A nanobody against a RidA family protein, one swap at a time

The residue to notice first on this target is an asparagine near the middle of the binding site. It offers both a polar side chain and a polar backbone, and several of the binder's side chains gather around it. The target is a RidA family protein from Halobacteriales, and the sequence shown may be one domain of it. The binder is a nanobody, a single antibody domain that reaches its target mostly through three loops. Nothing here has been measured: the structures and the effects on binding are all computed predictions. Residues are counted straight along each chain, not by an antibody numbering scheme.

Target sequence: MIEQISTQKGVTPSAPISQAIRAGNFIFISGQTGRDPKTREIVSEDVGEQTRQIFKNVSNVLNAAGCTLNDVVRNTVFFTDLQDKPSFDEAYREIFSTPYPARSAVGINEIAPGAKIEIEVIAFNQRV

Starting nanobody: QVQLQESGGGLVQPGGSLRLSCAASGSSISNYYMGWYRQAPGKQRELVAAIAHGTFTNYADSVKGRFTISRDNAKNTVYLQMNSLKPEDTAVYYCTAEPRYSGTPYWGQGTQVTVSS

The predicted pose of the binder on its target:
Amino acid sequence: MIEQISTQKGVTPSAPISQAIRAGNFIFISGQTGRDPKTREIVSEDVGEQTRQIFKNVSNVLNAAGCTLNDVVRNTVFFTDLQDKPSFDEAYREIFSTPYPARSAVGINEIAPGAKIEIEVIAFNQRV
Amino acid sequence: QVQLQESGGGLVQPGGSLRLSCAASGSSISNYYMGWYRQAPGKQRELVAAIAHGTFTNYADSVKGRFTISRDNAKNTVYLQMNSLKPEDTAVYYCTAEPRYSGTPYWGQGTQVTVSS
């Protein structure tokens, strides 16, 4: 079964994308930036604060799917400046512990204005 | 396995405060994703607050700025400090403990919070 997951507690897309798609037990979440869901503005110039906001947004989307951040199995992390990775990792350690999700972290040319980081998340629902 | 026991519920007037405790036994909760859910009569159970193994927290919009989740791993306990209570906060409050990747979360039996004059 494939279904759309949507919540007003997350950032409502303005582009032709879903917030998330559930396909069987997998949940695929569209790339998230550090936007406040209500103002739609990037919350801070600090990559750590953007990271915390991203995972708050991800958490709210996962909750709509009956999941939590504990169900995250894969994070793909895009930076506009890879030198921000240590600051990202500092925030990341507040969120995840062993066994860590699988991860890629790469530098890219551009993300949306003001965004230093974007994270694509896959979760797996082990619940009955 | 983990057993969870909530306490600290009760009757309180609007504007008052309560502190809920969730004592865990059987295993350490230090690596668990911990949460508080509530269920009001005739409503579905909803997440109130969550705390990851570290300091990352997330809150329902309806309680932001009023409620604070915290954990004391040395006491194997999670807390929910509830300030500026409103009648709409009336519900049974449940503690949850969720190990990473290991299946069904553990639930406490709940503690009643009633906010009325």

That asparagine is the target's Asn70. In the starting model, the binder's Tyr33 (first loop) and its Glu98, Pro99 and Arg100 (third loop) all meet it. The second loop works nearby: the binder's Phe56 lies in a patch formed by the target's Arg52, Phe55, Lys56, Leu69 and Ile95, while Asn58 hydrogen-bonds to the target's Ser59 and Asn60. Each round below changes the best design so far, and a swap is kept only if the predicted binding improves.

Round 1 makes p.Arg100Tyr in the third loop. In the p.Arg100Tyr variant, the predicted bond with the target is far weaker than in the starting design, which remains the best design so far. Arg100 rests against the target's Asn70 and Pro99. With Tyr100 the model no longer settles on a reliable placement, so no new contacts can be read. Tyrosine is aromatic but uncharged, and losing arginine's long, charged side chain probably hurts here.

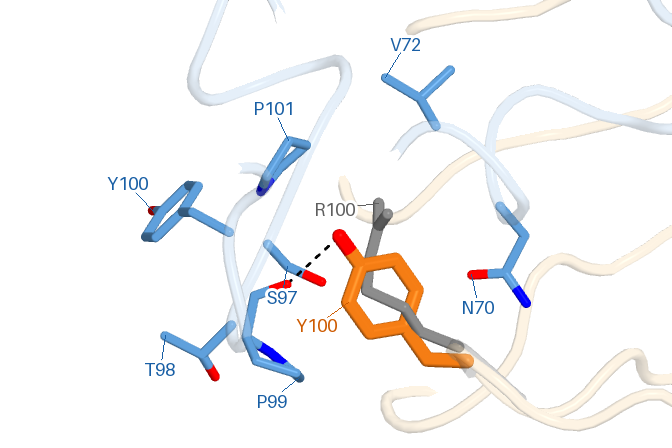
Close-up of p.Arg100Tyr, with the old side chain in gray, the new one in orange and the target's Asn70, Val72, Ser97, Thr98, Pro99, Tyr100 and Pro101 in blue. Here and below, any dashes link polar atoms that lie close in one sampled model; the text counts only contacts that most of the models share.

Round 2 tries p.Tyr101Phe, one position along. Predicted binding affinity following p.Tyr101Phe turns out about unchanged, so the swap is not carried forward. Tyr101 hydrogen-bonds to the backbone of the target's Val72 and lies against Val73 and Pro99. Phe101 has no hydroxyl and keeps only the Pro99 contact. Meanwhile the binder's Arg100 gains a hydrogen bond to the backbone of Asn70, which may offset the loss.

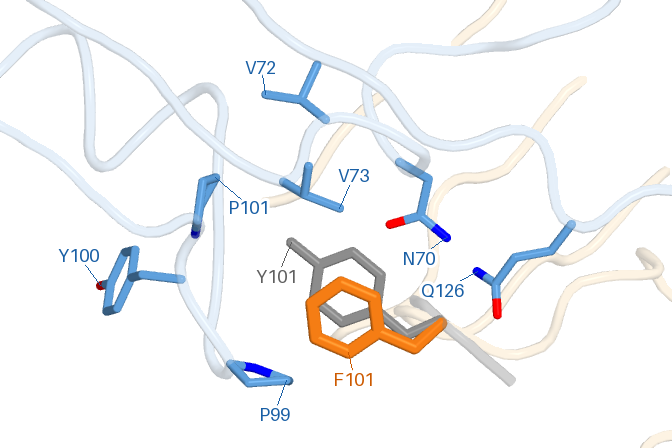
Close-up of p.Tyr101Phe with the target's Asn70, Val72, Val73, Pro99, Tyr100, Pro101 and Gln126.

Round 3 pairs a swap in the first loop with one in the second: p.Tyr33Phe/p.His53Phe. Think of p.Tyr33Phe/p.His53Phe as a predicted upgrade to binding; both swaps are kept, and this becomes the best design so far. Phe33 holds the same contacts as Tyr33, with the target's Thr68 and Asn70. His53 touches only Ser97, whereas Phe53 reaches Asn70, Phe96 and Ser97. Elsewhere, the binder's Thr55 gains a backbone hydrogen bond to Glu94 and Arg100 gains hydrogen bonds to Asn70, while Glu98 loses its own backbone bond to Asn70. A greasy ring beside Phe96 plausibly helps, but the two swaps came together and neither can claim the gain.

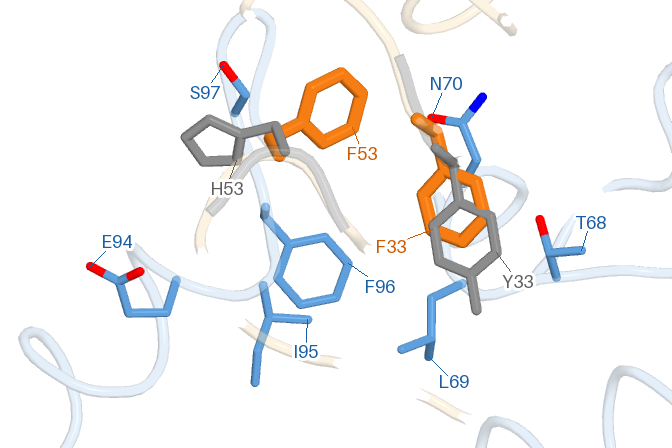
Close-up of p.Tyr33Phe/p.His53Phe with the target's Thr68, Leu69, Asn70, Glu94, Ile95, Phe96 and Ser97.

Round 4 combines p.Phe33Val/p.Arg100Ser. As long as p.Phe33Val/p.Arg100Ser is included, the binder is expected to underperform the best design so far by a wide margin, and that design stands. Phe33 lies on Thr68 and Asn70. Arg100 now hydrogen-bonds to Asn70's side chain and to the backbone of Asn70, Ser97 and Pro99, and also rests against Ser97, Thr98 and Pro99. The variant has no trustworthy placement. Both replacements are much smaller, so lost reach is a likely cause, though the pair does not show which swap matters more.

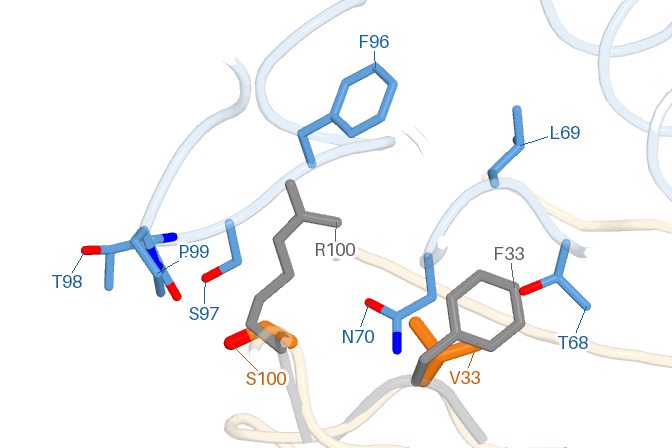
Close-up of p.Phe33Val/p.Arg100Ser, the variant laid onto the earlier design's pose, with the target's Thr68, Leu69, Asn70, Phe96, Ser97, Thr98 and Pro99.

Round 5 puts a side chain where the second loop has none: p.Gly54His. It would seem that p.Gly54His leaves predicted affinity for the target lower, and the swap is dropped. Gly54 shares a backbone-to-backbone hydrogen bond with the target's Glu94. His54 instead hydrogen-bonds to the backbone of Arg93 and leans on Glu94, while the neighboring Thr55 loses both its hydrogen bonds to Glu94. The new contacts probably do not repay the polar bonds given up.

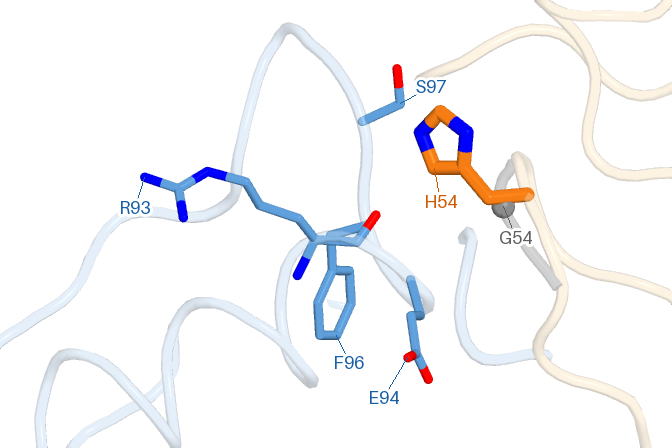
Close-up of p.Gly54His with the target's Arg93, Glu94, Phe96 and Ser97.

Round 6 returns to the third loop with p.Tyr101Glu. In the p.Tyr101Glu variant, the predicted bond with the target is stronger than in the best design so far, and Glu101 is carried forward. The swap gives up the hydrogen bond to Val72's backbone and the contact with Val73, keeping only Pro99. Nearby, the binder's Glu98 gains a hydrogen bond to Thr68 but no longer rests on Asn70, and Arg100 loses its bond to Asn70's side chain. On balance these contacts do not explain the gain.

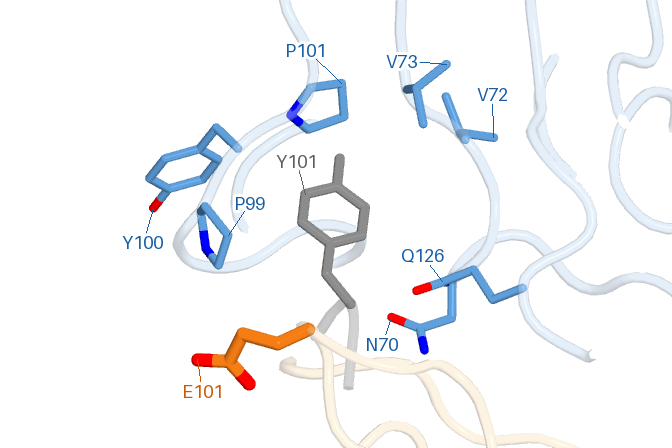
Close-up of p.Tyr101Glu with the target's Asn70, Val72, Val73, Pro99, Tyr100, Pro101 and Gln126.

Round 7 tests p.Pro99Asp, still in the third loop. Predicted binding affinity following p.Pro99Asp turns out lower, so Pro99 stays. The residue's one listed contact, a hydrogen bond from its backbone to Asn70, survives the swap. The losses lie elsewhere: the binder's Phe53 leaves Asn70, and the backbone of Gly103 no longer bonds to Gln126. Proline is unusually rigid, so replacing it may loosen the loop, but the contacts alone do not settle the matter.

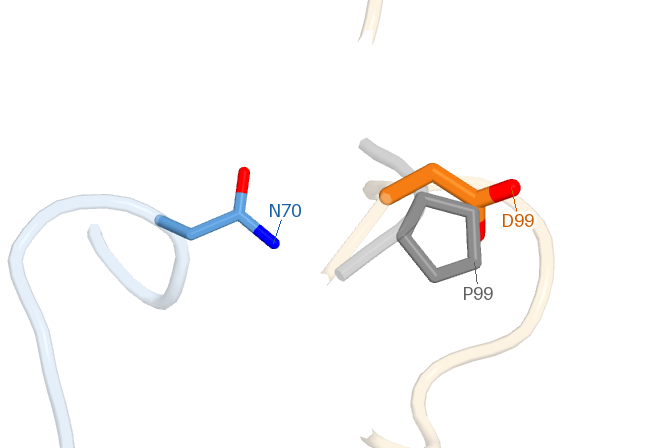
Close-up of p.Pro99Asp with the target's Asn70.

Round 8 joins the second and third loops in p.Thr55Val/p.Glu101Trp. Think of p.Thr55Val/p.Glu101Trp as a severe predicted downgrade to binding; neither swap is kept. Val55 still touches the target's Glu94 but loses all of Thr55's hydrogen bonds to it. Trp101, by contrast, gains a good deal: hydrogen bonds to the backbone of Asn70 and Val72, and contacts with Val73, Pro99, Tyr100, Pro101 and Gln126. Phe53's contact with Asn70 and Gly103's backbone bond to Gln126 disappear. Valine cannot hydrogen-bond through its side chain, which may be part of the cost, but the pair does not separate the two effects. It does show that a longer list of contacts need not mean stronger predicted binding.

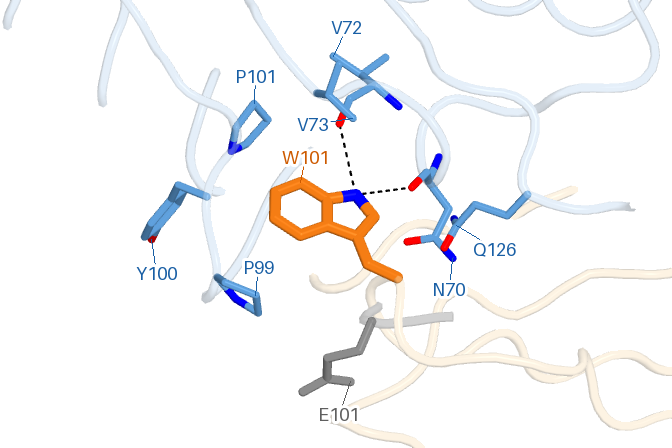
Close-up of p.Glu101Trp with the target's Asn70, Val72, Val73, Pro99, Tyr100, Pro101 and Gln126.

Round 9 makes p.Gly54His/p.Glu98Ser. As long as p.Gly54His/p.Glu98Ser is included, the binder is predicted to underperform the best design so far, which is left as it was. Glu98 hydrogen-bonds to Thr68 and forms a salt bridge with the target's Arg127, though it also sits close to the like-charged Asp71. Ser98 merely grazes Asn70. His54 again costs Thr55 its hydrogen bonds to Glu94. Losing the charge that pairs with Arg127 may hurt, but p.Gly54His was already unfavorable alone, so the share due to serine is unclear.

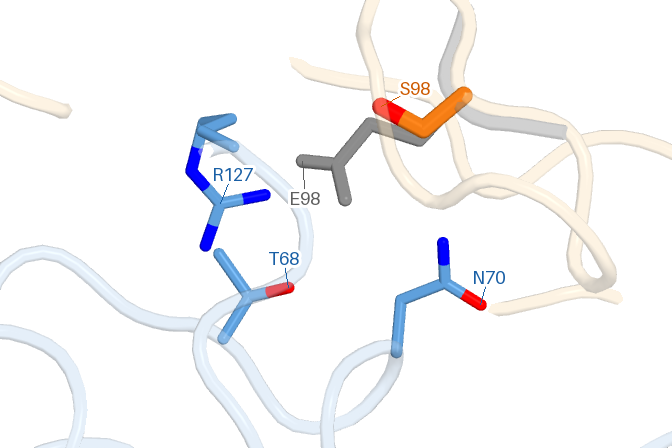
Close-up of p.Glu98Ser with the target's Thr68, Asn70 and Arg127.

Round 10 makes p.Thr104Val near the end of the third loop. It would seem that p.Thr104Val leaves predicted affinity about where it was, and Thr104 is retained. Thr104 only just meets the target's Gln126, and Val104 has no lasting contact at all. With so little at stake, a near-neutral result is unsurprising.

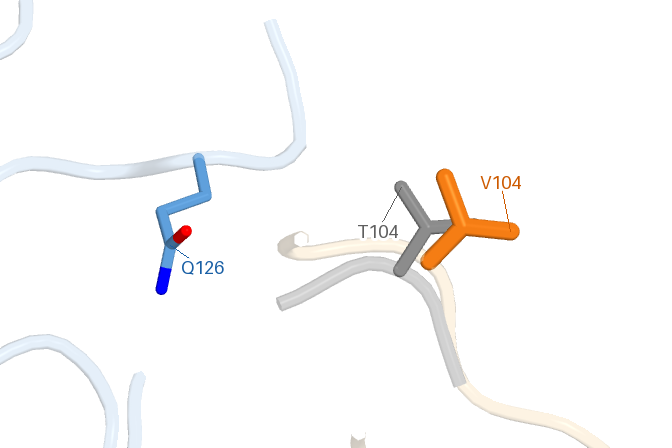
Close-up of p.Thr104Val with the target's Gln126.

Round 11 changes three residues: p.Phe56Ser/p.Asn58Ile in the second loop and p.Pro99Leu in the third. In the p.Phe56Ser/p.Asn58Ile/p.Pro99Leu variant, the predicted bond with the target is far weaker than in the best design so far, and all three are rejected. Phe56 fills the patch of Arg52, Phe55, Lys56, Leu69 and Ile95, Asn58 hydrogen-bonds to Ser59 and Asn60, and Pro99's backbone bonds to Asn70. The variant's position on the target is too uncertain to read. Serine is small and polar where a large ring was, and isoleucine cannot replace asparagine's hydrogen bonds, so either could contribute; the blame cannot be divided.

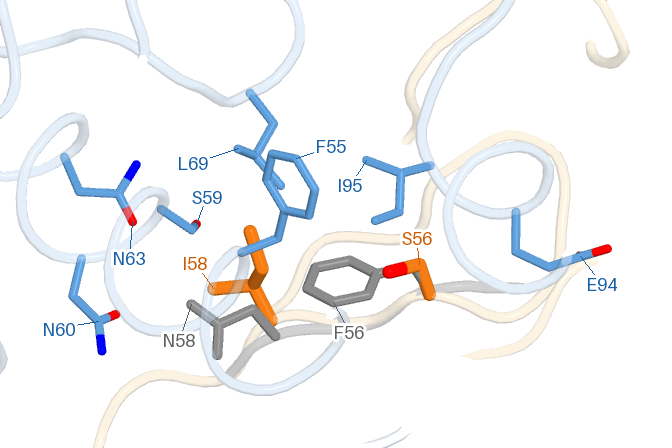
Close-up of p.Phe56Ser/p.Asn58Ile, the variant laid onto the earlier design's pose, with the target's Phe55, Ser59, Asn60, Asn63, Leu69, Glu94 and Ile95.

Round 12 swaps two aromatic residues for aliphatic ones, p.Phe33Leu/p.Phe56Ile. Predicted binding affinity following p.Phe33Leu/p.Phe56Ile turns out lower, and both phenylalanines stay. The binder now docks differently. Phe33 had touched Thr68, Leu69 and Asn70, while Leu33 meets Arg127; Ile56 leaves the old patch for Ala65 and Gly66. Greasiness alone, without the flat rings, is apparently not enough to hold the original arrangement, though the pair does not say which ring matters more.

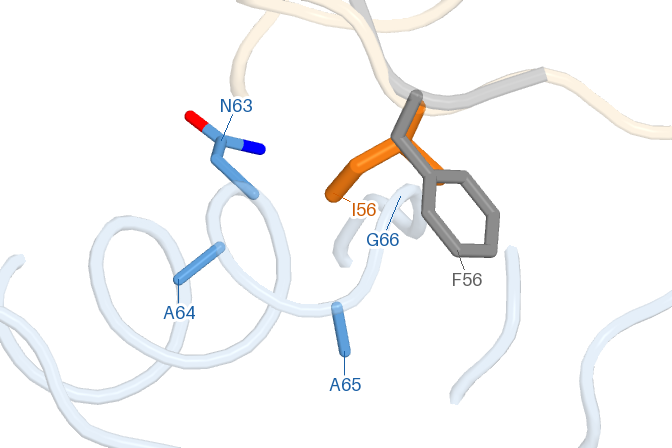
Close-up of p.Phe56Ile, the old binder laid onto the new pose, with the target's Asn63, Ala64, Ala65 and Gly66.

Round 13 changes the first loop alone, with p.Phe33Asn. Think of p.Phe33Asn as a large predicted downgrade to binding; it goes no further. Phe33 lies over Thr68, Leu69 and Asn70, and with Asn33 no dependable arrangement emerges. A polar amide is likely a poor substitute for an aromatic ring beside Leu69.

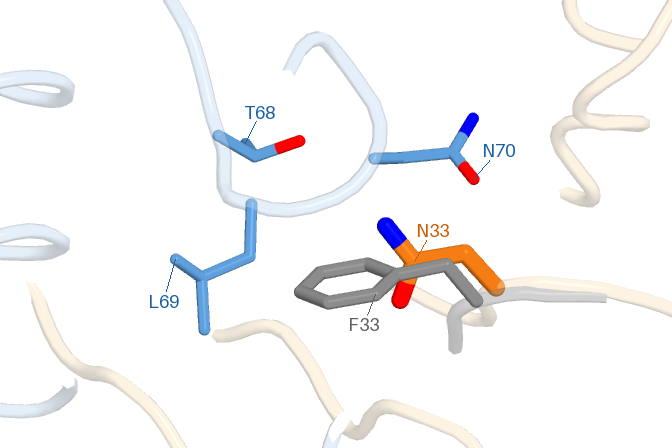
Close-up of p.Phe33Asn with the target's Thr68, Leu69 and Asn70.

Round 14 makes p.Ser102Asp/p.Thr104Tyr in the third loop. As long as p.Ser102Asp/p.Thr104Tyr is included, the binder is predicted to underperform the best design so far, so neither swap is adopted. Asp102, like Ser102, makes only marginal contact with Gln126. Tyr104 does more than Thr104 did, resting on Gln126 and hydrogen-bonding to its backbone. The contacts therefore do not explain the loss, and the two swaps are not separated.

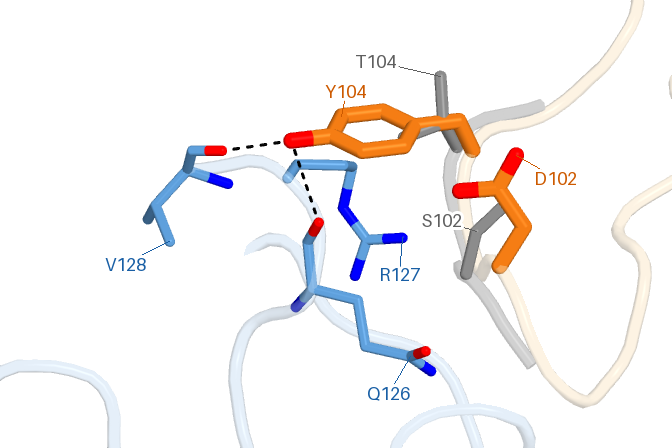
Close-up of p.Ser102Asp/p.Thr104Tyr with the target's Gln126, Arg127 and Val128.

Round 15 makes p.Phe33Val on its own. It would seem that p.Phe33Val leaves predicted affinity for the target far lower, and Phe33 remains. Its contacts with Thr68, Leu69 and Asn70 have no reliable replacement in the model. Valine is greasy but small and not aromatic, so the missing ring is the likely problem.

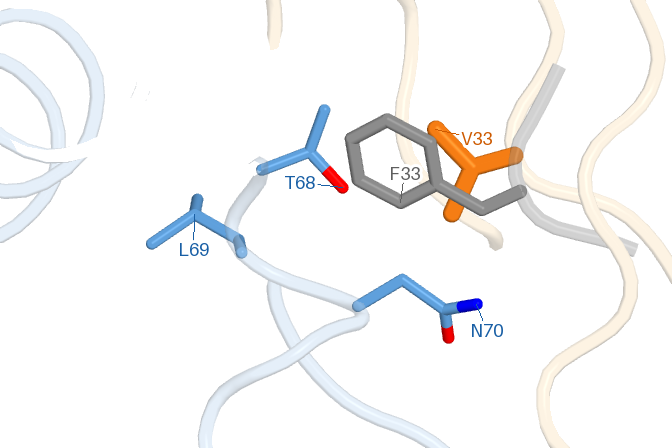
Close-up of p.Phe33Val with the target's Thr68, Leu69 and Asn70.

Round 16 combines p.Arg100Phe/p.Gly103Ser. In the p.Arg100Phe/p.Gly103Ser variant, the predicted bond with the target is far weaker than in the best design so far, which is unchanged. Arg100 hydrogen-bonds to the backbone of Asn70, Val72 and Pro99 and rests on Thr98 and Pro99; Gly103's backbone bonds to Gln126 and Arg127. No firm placement survives. Phenylalanine's side chain cannot form arginine's hydrogen bonds, a probable cost, but the part played by Ser103 is unknown.

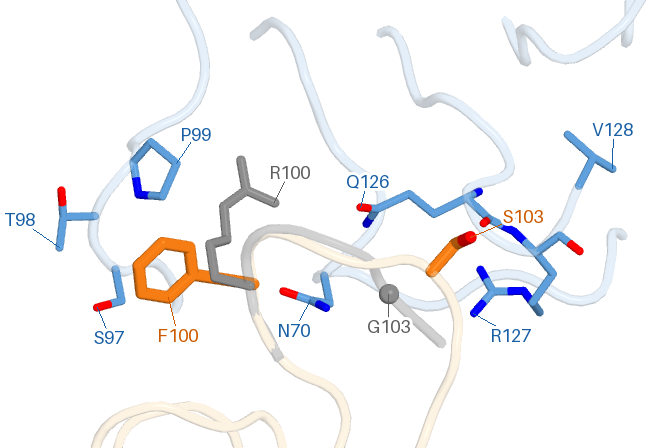
Close-up of p.Arg100Phe/p.Gly103Ser, the variant laid onto the earlier design's pose, with the target's Asn70, Ser97, Thr98, Pro99, Gln126, Arg127 and Val128.

Round 17 makes p.Ala52Val/p.Phe56Pro in the second loop and p.Glu98Arg in the third. Predicted binding affinity following p.Ala52Val/p.Phe56Pro/p.Glu98Arg turns out far lower, and none of the three is kept. Ala52 sits against Ile95, Phe56 fills its usual patch, and Glu98 bonds to Thr68 and Arg127. The model gives no secure position for the variant. Arg98 would bring a positive charge towards the positive Arg127, one plausible problem among three changes that cannot be told apart.

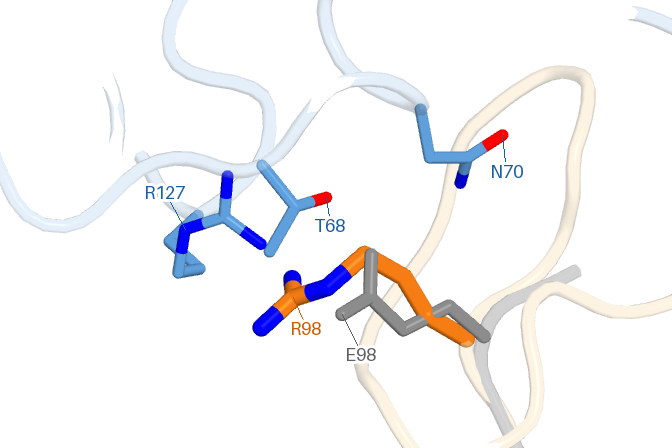
Close-up of p.Glu98Arg, the variant laid onto the earlier design's pose, with the target's Thr68, Asn70 and Arg127.

Round 18 makes p.Gly54Lys in the second loop with p.Thr104Val/p.Pro105Lys in the third. Think of p.Gly54Lys/p.Thr104Val/p.Pro105Lys as a large predicted upgrade to binding; all three are kept in a new best design so far. Lys54 lies against Glu94, where opposite charges may help. Val104 has no steady contact, and Lys105 just brushes Thr68. The binder's Asn31 gains hydrogen bonds to Ser97 and to the backbone of Thr98, and Asn58 now touches Lys56. In exchange, Phe53 leaves Asn70, and backbone bonds from positions 54, 55 and 56 to Glu94 are lost. Since p.Thr104Val alone was about neutral on this same background, the gain probably depends on one or both lysines, but nothing separates them.

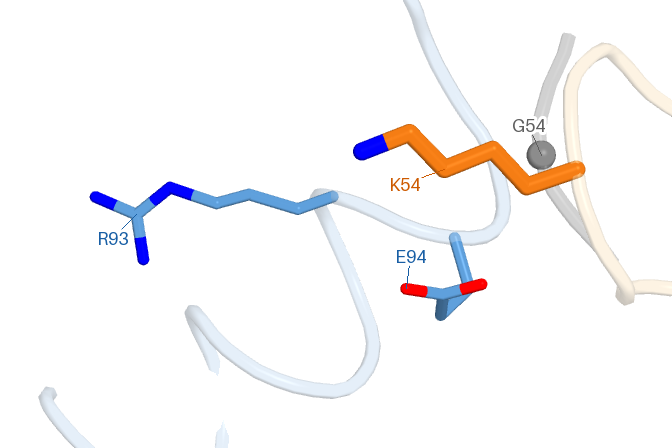
Close-up of p.Gly54Lys with the target's Arg93 and Glu94.

The design from round 18 is the overall best. It carries p.Tyr33Phe/p.His53Phe/p.Gly54Lys/p.Tyr101Glu/p.Thr104Val/p.Pro105Lys, and its predicted binding is far stronger than the starting design's. The model places it confidently, but whether it really binds is unknown.

Final nanobody: QVQLQESGGGLVQPGGSLRLSCAASGSSISNYFMGWYRQAPGKQRELVAAIAFKTFTNYADSVKGRFTISRDNAKNTVYLQMNSLKPEDTAVYYCTAEPRESGVKYWGQGTQVTVSS

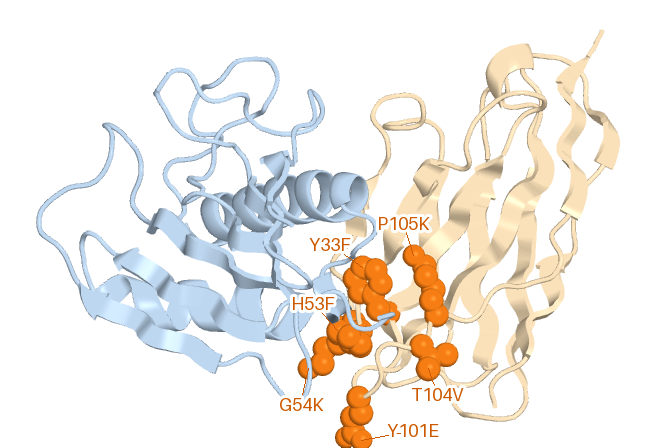
The whole final complex, with the target in pale blue, the binder in pale orange and the side chains that differ from the start as orange spheres.

What, then, does this target want from a binder? The predictions favor an aromatic ring at binder position 33, over the target's Thr68, Leu69 and Asn70. Tyrosine and phenylalanine both serve there, while valine and asparagine each fail badly alone. Position 56 appears to want a ring too, in the patch around Phe55, Leu69 and Ile95, though its replacements were only tried alongside other swaps. Phe53, beside Phe96 and Ser97, belongs to a favorable pair.

At position 100 the predictions favor a long, positively charged arginine that can hydrogen-bond around Asn70, Ser97 and Pro99. Tyrosine there is clearly unfavorable; serine and phenylalanine also sit in poor variants, but never alone. Pro99 is better kept than changed to aspartate. Position 101 tolerates phenylalanine and favors glutamate, for reasons the contacts do not reveal.

Near the target's Glu94, histidine at position 54 is unfavorable, while lysine belongs to the most successful combination, which fits a preference for positive charge without proving it. Thr55 and Asn58 supply polar contacts worth preserving, as does Glu98 through Thr68, though none of these was tested in isolation. Position 104 matters little when threonine becomes valine. Above all, the predictions advise against trimming the ring at 33 or the arginine at 100, and against judging a swap by how many contacts it adds.